Q: What is the target, and where does the binder sit?

A: It is a thioredoxin-like fold domain-containing protein from Burkholderiales. The site is mostly loops, with a few helical residues. All structures and binding outcomes here are computed, not measured.

Q: The target sequence is: MAPATPTALPTPASLRGAAQAAAALGEPLVVMTTLAGCPYCDLVRNHHLLPMRRAGQVQAVQIDTRDRASNLQGFHGETTTPAEQAGVWKARFTPTVLFLGPQGQELAERLVGVAVADFYGEYLDTRLQEARKRLR

The starting binder, our first baseline, is: NERARLILFKIYLQMAQAMALLRPGEDPEEIFDLAKIMLRQNAPPEDQPAMLRIVRRNFRRLLREYRRRRQ

This is the structural model for those sequences.
């Protein structure tokens, strides 16, 4: 296999399903909103979420805020799209990172954009600890 | 300070991008609300009141430009 170019987190078919699977591991579902050509999305994905996911340390997925074509099952069984769901969450700054429980409840305060990249890892770790405590 | 200027610049860019994509009927105040969240998450608390004044001024400038283009 050619070396993997780390480019994307998985996009779930079902938010409810992904969040339930994460909760069964004692983990939040971590959802990153993203856009093509968003350098801070690339930074969060490549420097934090992908390495952590490969190490089994996070249950992370992404949704594209302009994707109006893919079907996405929401937390209440509804069919939506990634773009519509990002609108419902009011998550139009990219990247926005949400920390969700199995019913779609936010288990920790979302991270909105990237202002100071050097501190982002600490902010992420803090939210993950908070979310894990609420699942225990 | 240089860190505060960087934070303000990045918040400005996010507001400008969001304003450019704003659709008719959407409330531009959501953009300012998101900017306030971003400021709170990233700036030292002691700097936030002064920085918020700048974010609000920049939001009002962007909003005036948005409204002008729609006329």
């Amino acid at each position: 296999m050619a070396p993997a170019t780390p480019t994307a987190l998985p996009t779930p078919a079902s938010l409810r399903g992904a969040a339930q699977a994460a909760a069964a591991l004692g983990e939040p579902l971590v959802v990153m909103t993203t856009l093509a050509g968003c350098p801070y999305c690339d930074l969060v994905r490549n420097h934090h979420l992908l390495p952590m996911r490969r190490a089994g340390q996070v249950q992370a997925v992404q949704i594209d805020t302009r994707d109006r074509a893919s079907n996405l099952q929401g937390f209440h069984g509804e069919t939506t799209t990634p773009a519509e769901q990002a609108g419902v969450w009011k998550a139009r700054f990219t990247p926005t990172v949400l920390f969700l429980g199995p019913q779609g409840q936010e288990l920790a305060e979302r991270l909105v954009g990237v202002a100071v990249a050097d501190f982002y890892g600490e902010y992420l770790d803090t939210r993950l600890q908070e979310a894990r405590k609420r699942l225990r | 300070n240089e860190r505060a200027r960087l934070i303000l610049f990045k918040i400005y860019l996010q507001m400008a991008q969001a304003m450019a994509l704003l659709r008719p009927g959407e409330d531009p105040e959501e953009i300012f609300d998101l900017a306030k969240i971003m400021l709170r998450q990233n700036a030292p608390p002691e700097d936030q009141p002064a920085m918020l004044r700048i974010v609000r001024r920049n939001f009002r400038r962007l909003l005036r430009e948005y409204r002008r283009r729609r006329q």

Is the binder change E30D favourable?

A: It is predicted to be neutral, so the baseline stays. The shorter acid in helix 2 keeps the salt bridge to target R92.

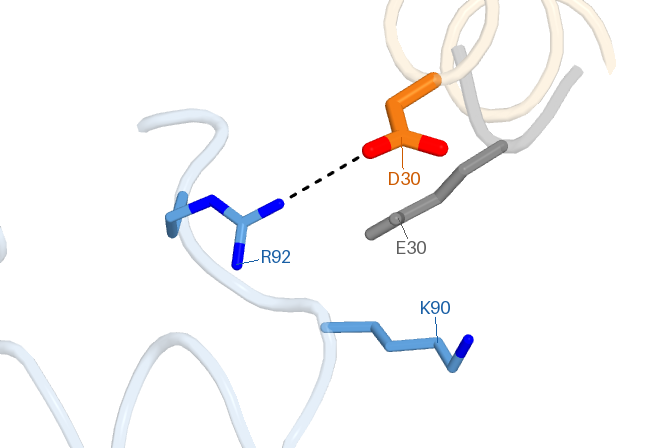
E30D is shown near target K90 and R92, with the old side chain gray, the new one orange and target residues blue. Dashes in these pictures mark polar contacts in a single prediction; the text goes by what most predictions agree on, which may be fewer bonds.

Q: Does K10N impair binding?

A: No, predicted binding improves, and this design becomes the baseline. In helix 1, asparagine keeps lysine's hydrogen bond to target Y40 and adds one to the backbone of target A115, a likely source of the gain. Binder N42 also gains a hydrogen bond to target Y123.

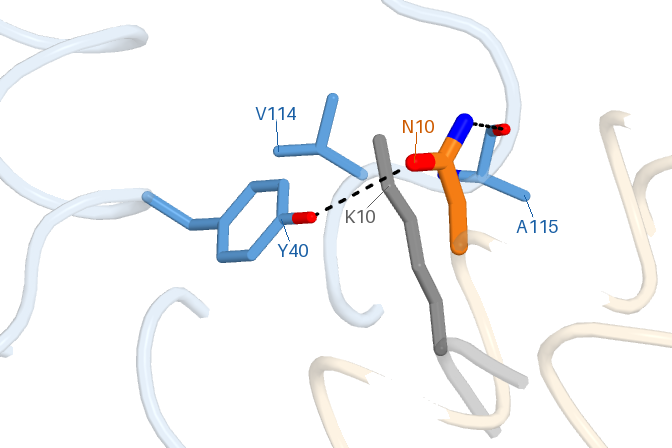
K10N is shown with target Y40, V114 and A115.

Q: Would Q14M hold the target more firmly?

A: No, less firmly in the prediction. Methionine in helix 1 still touches target F93, but loses glutamine's contact with target Y40 and its hydrogen bond to the V114 backbone. The polar tip appears useful, and Q14 stays.

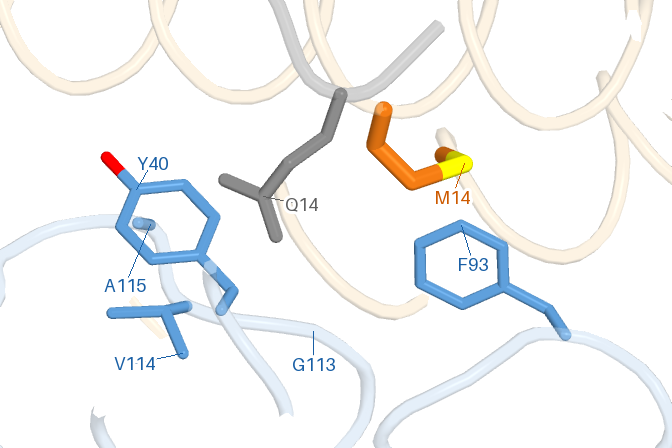
Q14M is shown with target Y40, F93 and V114.

Q: Is N10M a favourable change?

A: No, it is predicted to be unfavourable. Methionine lies against target Y40 and A115 but hydrogen-bonds to neither, suggesting that packing alone cannot replace the amide.

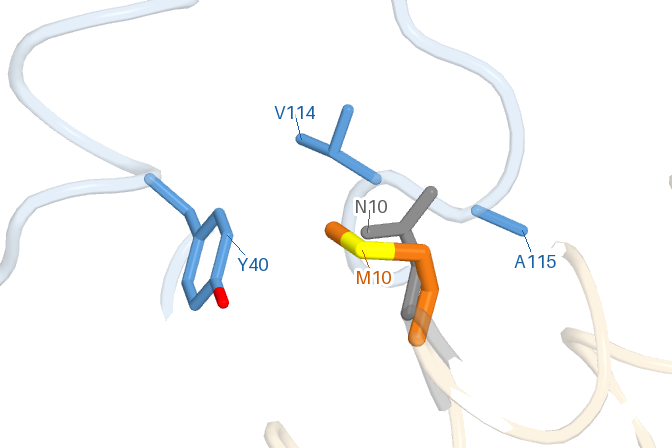
N10M is shown with target Y40, V114 and A115.

Q: Does M38A impair binding?

A: Yes, predicted binding is impaired. From helix 2, methionine spans target F93, V112, G113 and A115, while alanine reaches only F93 and V112. Binder N10 also loses its hold on A115, and new contacts elsewhere apparently do not compensate.

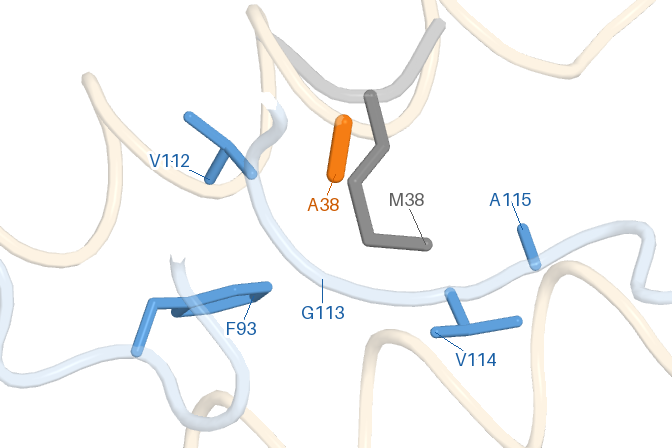
M38A is shown with target F93, V112, G113 and A115.

Q: Would R23D give a firmer hold?

A: Yes, the modelled hold is firmer, making this the baseline. Arginine in the binder's loop sits near the positive target residues R66 and R68. Aspartate forms a salt bridge with R68, plausibly turning repulsion into attraction.

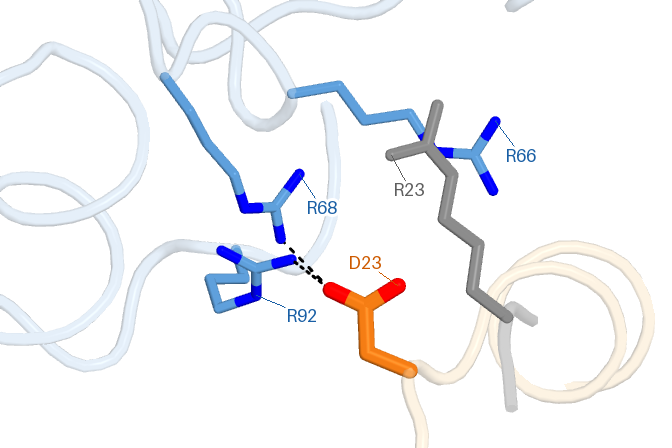
R23D is shown with target R66, R68 and R92.

Q: Is Q41V favourable?

A: The prediction is neutral, so Q41 stays in helix 2. Valine gives up hydrogen bonds to target E109 and the R110 backbone and rests against target Y123, perhaps an even trade.

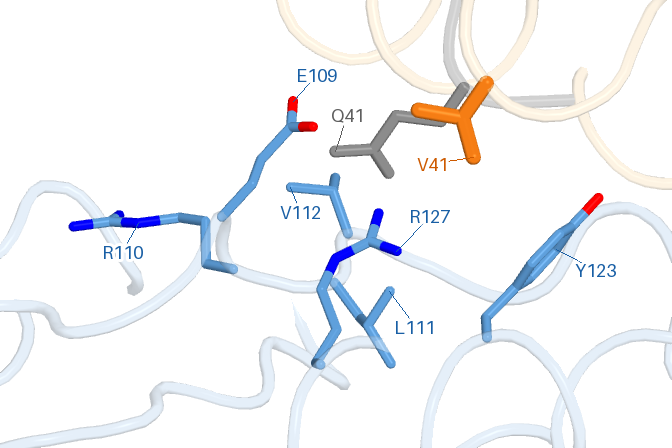
Q41V is shown with target E109, R110 and Y123.

Q: Does N10K impair binding?

A: Yes, predicted binding falls sharply. Restoring lysine keeps the hydrogen bond to target Y40 but loses the one to the A115 backbone, again suggesting that this bond matters. Binder N42 also stops packing against target Y123.

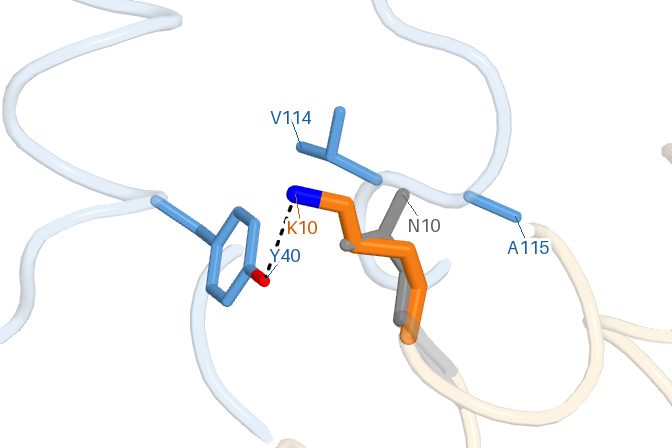
N10K is shown with target Y40, V114 and A115.

Q: Would N10V hold more firmly?

A: No, it is expected to hold far less firmly. Valine only grazes target Y40, V114 and A115, and its side chain cannot make asparagine's hydrogen bonds. Binder N42 again loses its packing with target Y123.

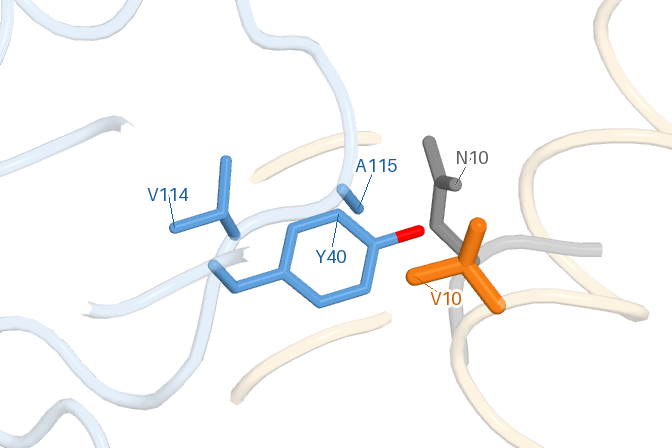
N10V is shown with target Y40, V114 and A115.

Q: Is N42I favourable?

A: No, it is predicted to be strongly unfavourable. Isoleucine in helix 2 keeps contact with target A115 and Y123 and adds V116 and F119, but loses the hydrogen bond to Y123. Binder Q41 also swaps a hydrogen bond to target E109 for one to the V112 backbone. The extra hydrophobic contact seems a poor substitute for the small amide.

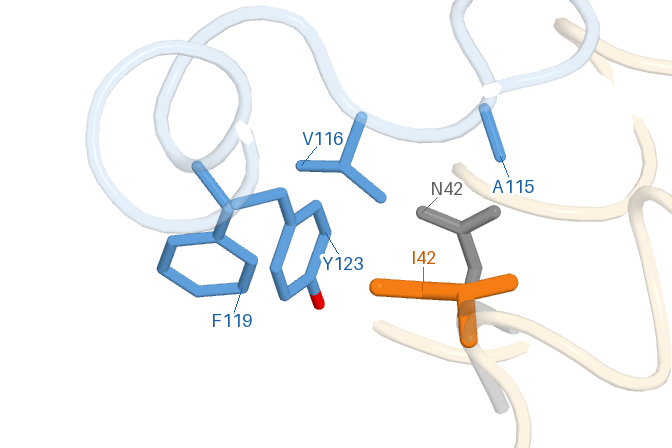
N42I is shown with target A115, V116, F119 and Y123.

Q: Does L34D impair binding?

A: No, predicted binding improves greatly, and this design becomes the baseline. Aspartate in helix 2 keeps leucine's contacts with target F93 and V112 and adds hydrogen bonds to the backbone of target R92 and F93. Backbone NH groups suit a carboxylate, which may explain the gain. Binder M15 now meets F93 too, while binder Q14 leaves target Y40 and shifts its hydrogen bond from the backbone of target V114 to that of T94.

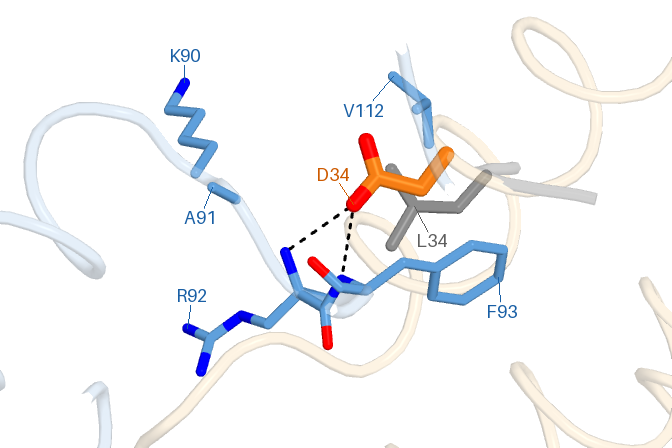
L34D is shown with target R92, F93 and V112.

Q: Would Y12R give a firmer hold?

A: No, the computed hold is about the same, and the baseline stays. Neither residue makes lasting contact with the target from this helix 1 position, though some nearby contacts rearrange.

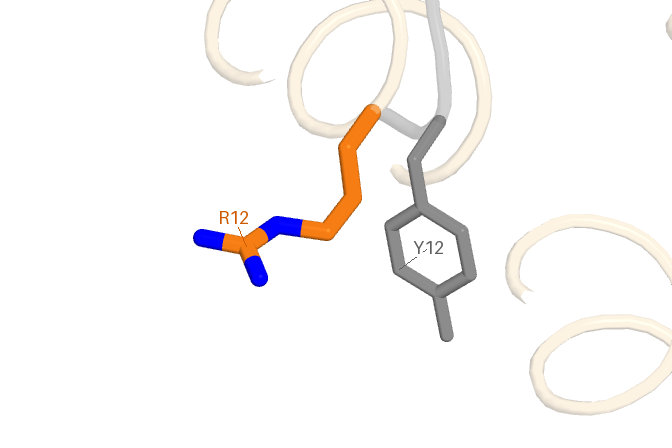
Y12R is shown with no target residue close enough to draw.

Q: Is Q41Y favourable?

A: No, the prediction is unfavourable. Tyrosine keeps contact with target E109 and adds L111, but loses the hydrogen bonds that glutamine makes in this baseline to the backbone of target R110 and V112. Valine is tolerated without such bonds, so the bulky ring may also fit poorly.

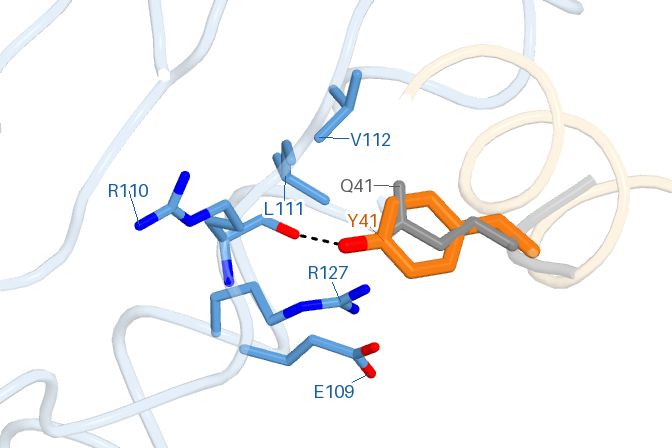
Q41Y is shown with target E109, R110, L111 and V112.

Q: Does L21H impair binding?

A: No, predicted binding is left intact, and L21 stays. Histidine in helix 1 still touches target R66, though the hydrogen bond from the binder's backbone to R66 disappears. Binder Q41 gains one to target E109, possibly offsetting that.

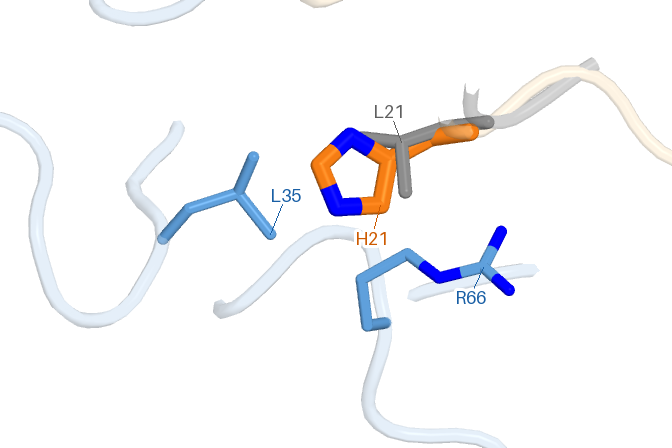
L21H is shown with target L35 and R66.

Q: Would I7V hold more firmly?

A: No, about as firmly in the prediction, so the baseline stands. The smaller helix 1 side chain keeps target A115 but no longer reaches V116, while binder Q41 gains a hydrogen bond to target E109. The V116 contact appears dispensable here.

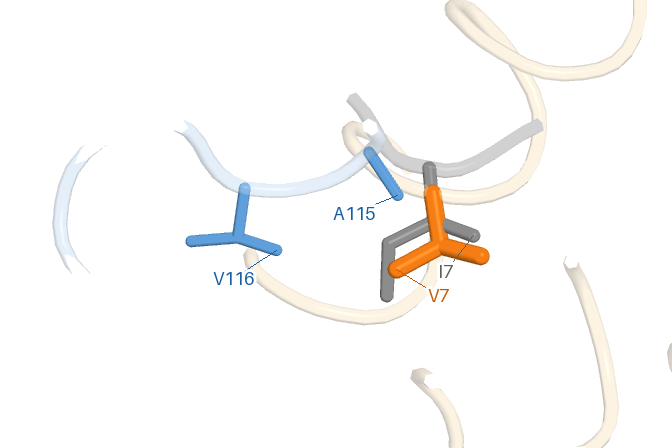
I7V is shown with target A115 and V116.

Q: Is A35E favourable?

A: No, it is computed to be unfavourable. Both residues touch target F93 from helix 2. Binder M15 loses target F93 and binder A18 loses target R92, but the same happens harmlessly with Y12R, so the contacts do not explain the decline.

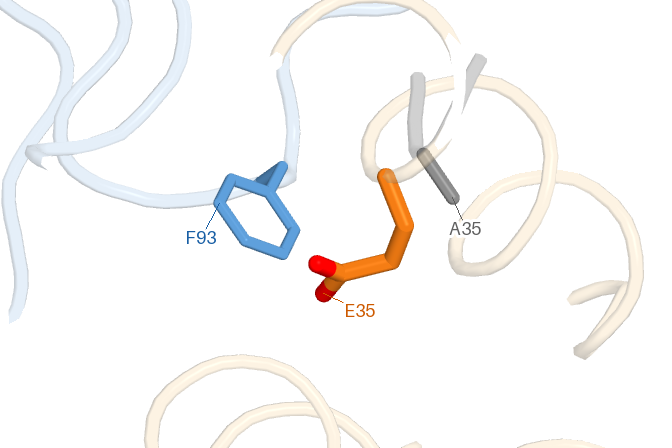
A35E is shown with target F93.

Q: Does Q41M impair binding?

A: No, predicted binding is about unchanged, and Q41 stays. Methionine exchanges contact with target E109 and hydrogen bonds to the R110 and V112 backbone for packing against target L111 and Y123. Its own backbone also hydrogen-bonds to Y123. Valine likewise reaches Y123 and tyrosine does not, so that contact may be what compensates.

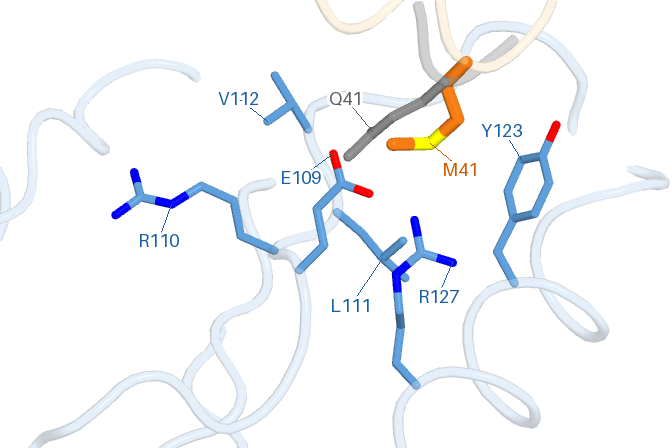
Q41M is shown with target E109, L111, V112 and Y123.

Q: Which design is best overall?

A: The one carrying K10N/R23D/L34D, which is predicted to bind far better than the start, with a confidently modelled interface.

Its sequence is: NERARLILFNIYLQMAQAMALLDPGEDPEEIFDDAKIMLRQNAPPEDQPAMLRIVRRNFRRLLREYRRRRQ

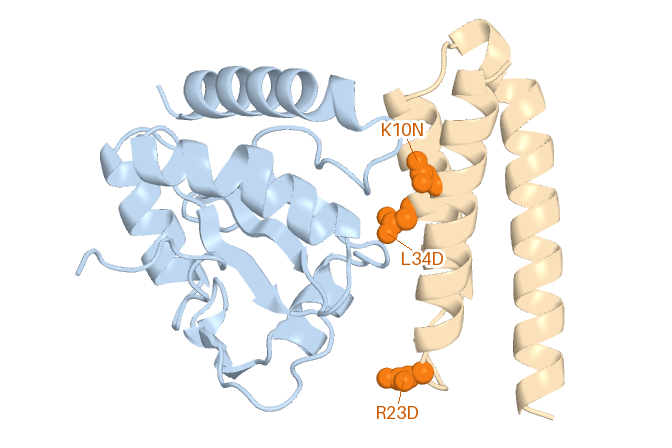
The final complex shows the target in pale blue and the binder in pale orange, with the K10N/R23D/L34D side chains as orange spheres.

Q: What does this target want from a binder?

A: The predictions favour short polar side chains that hydrogen-bond to the backbone of its loops: aspartate at binder position 34 for target R92 and F93, and asparagine at 10 for target A115, along with the Y40 side chain. They also favour amides at binder positions 14 and 42, and a long hydrophobic methionine at 38, lying across target F93 and V112 to A115. Acids suit the target's arginines, with binder D23 facing R68, and binder E26 and either acid at 30 facing R92.

Binder positions 7, 12 and 21 tolerate the changes tried, and 41 accepts glutamine, valine or methionine. The predictions argue against lysine at 10, arginine at 23, glutamate at 35, alanine at 38 and tyrosine at 41, and against trading the amides at 10, 14 or 42 for hydrophobic side chains, even when the replacement touches more of the target.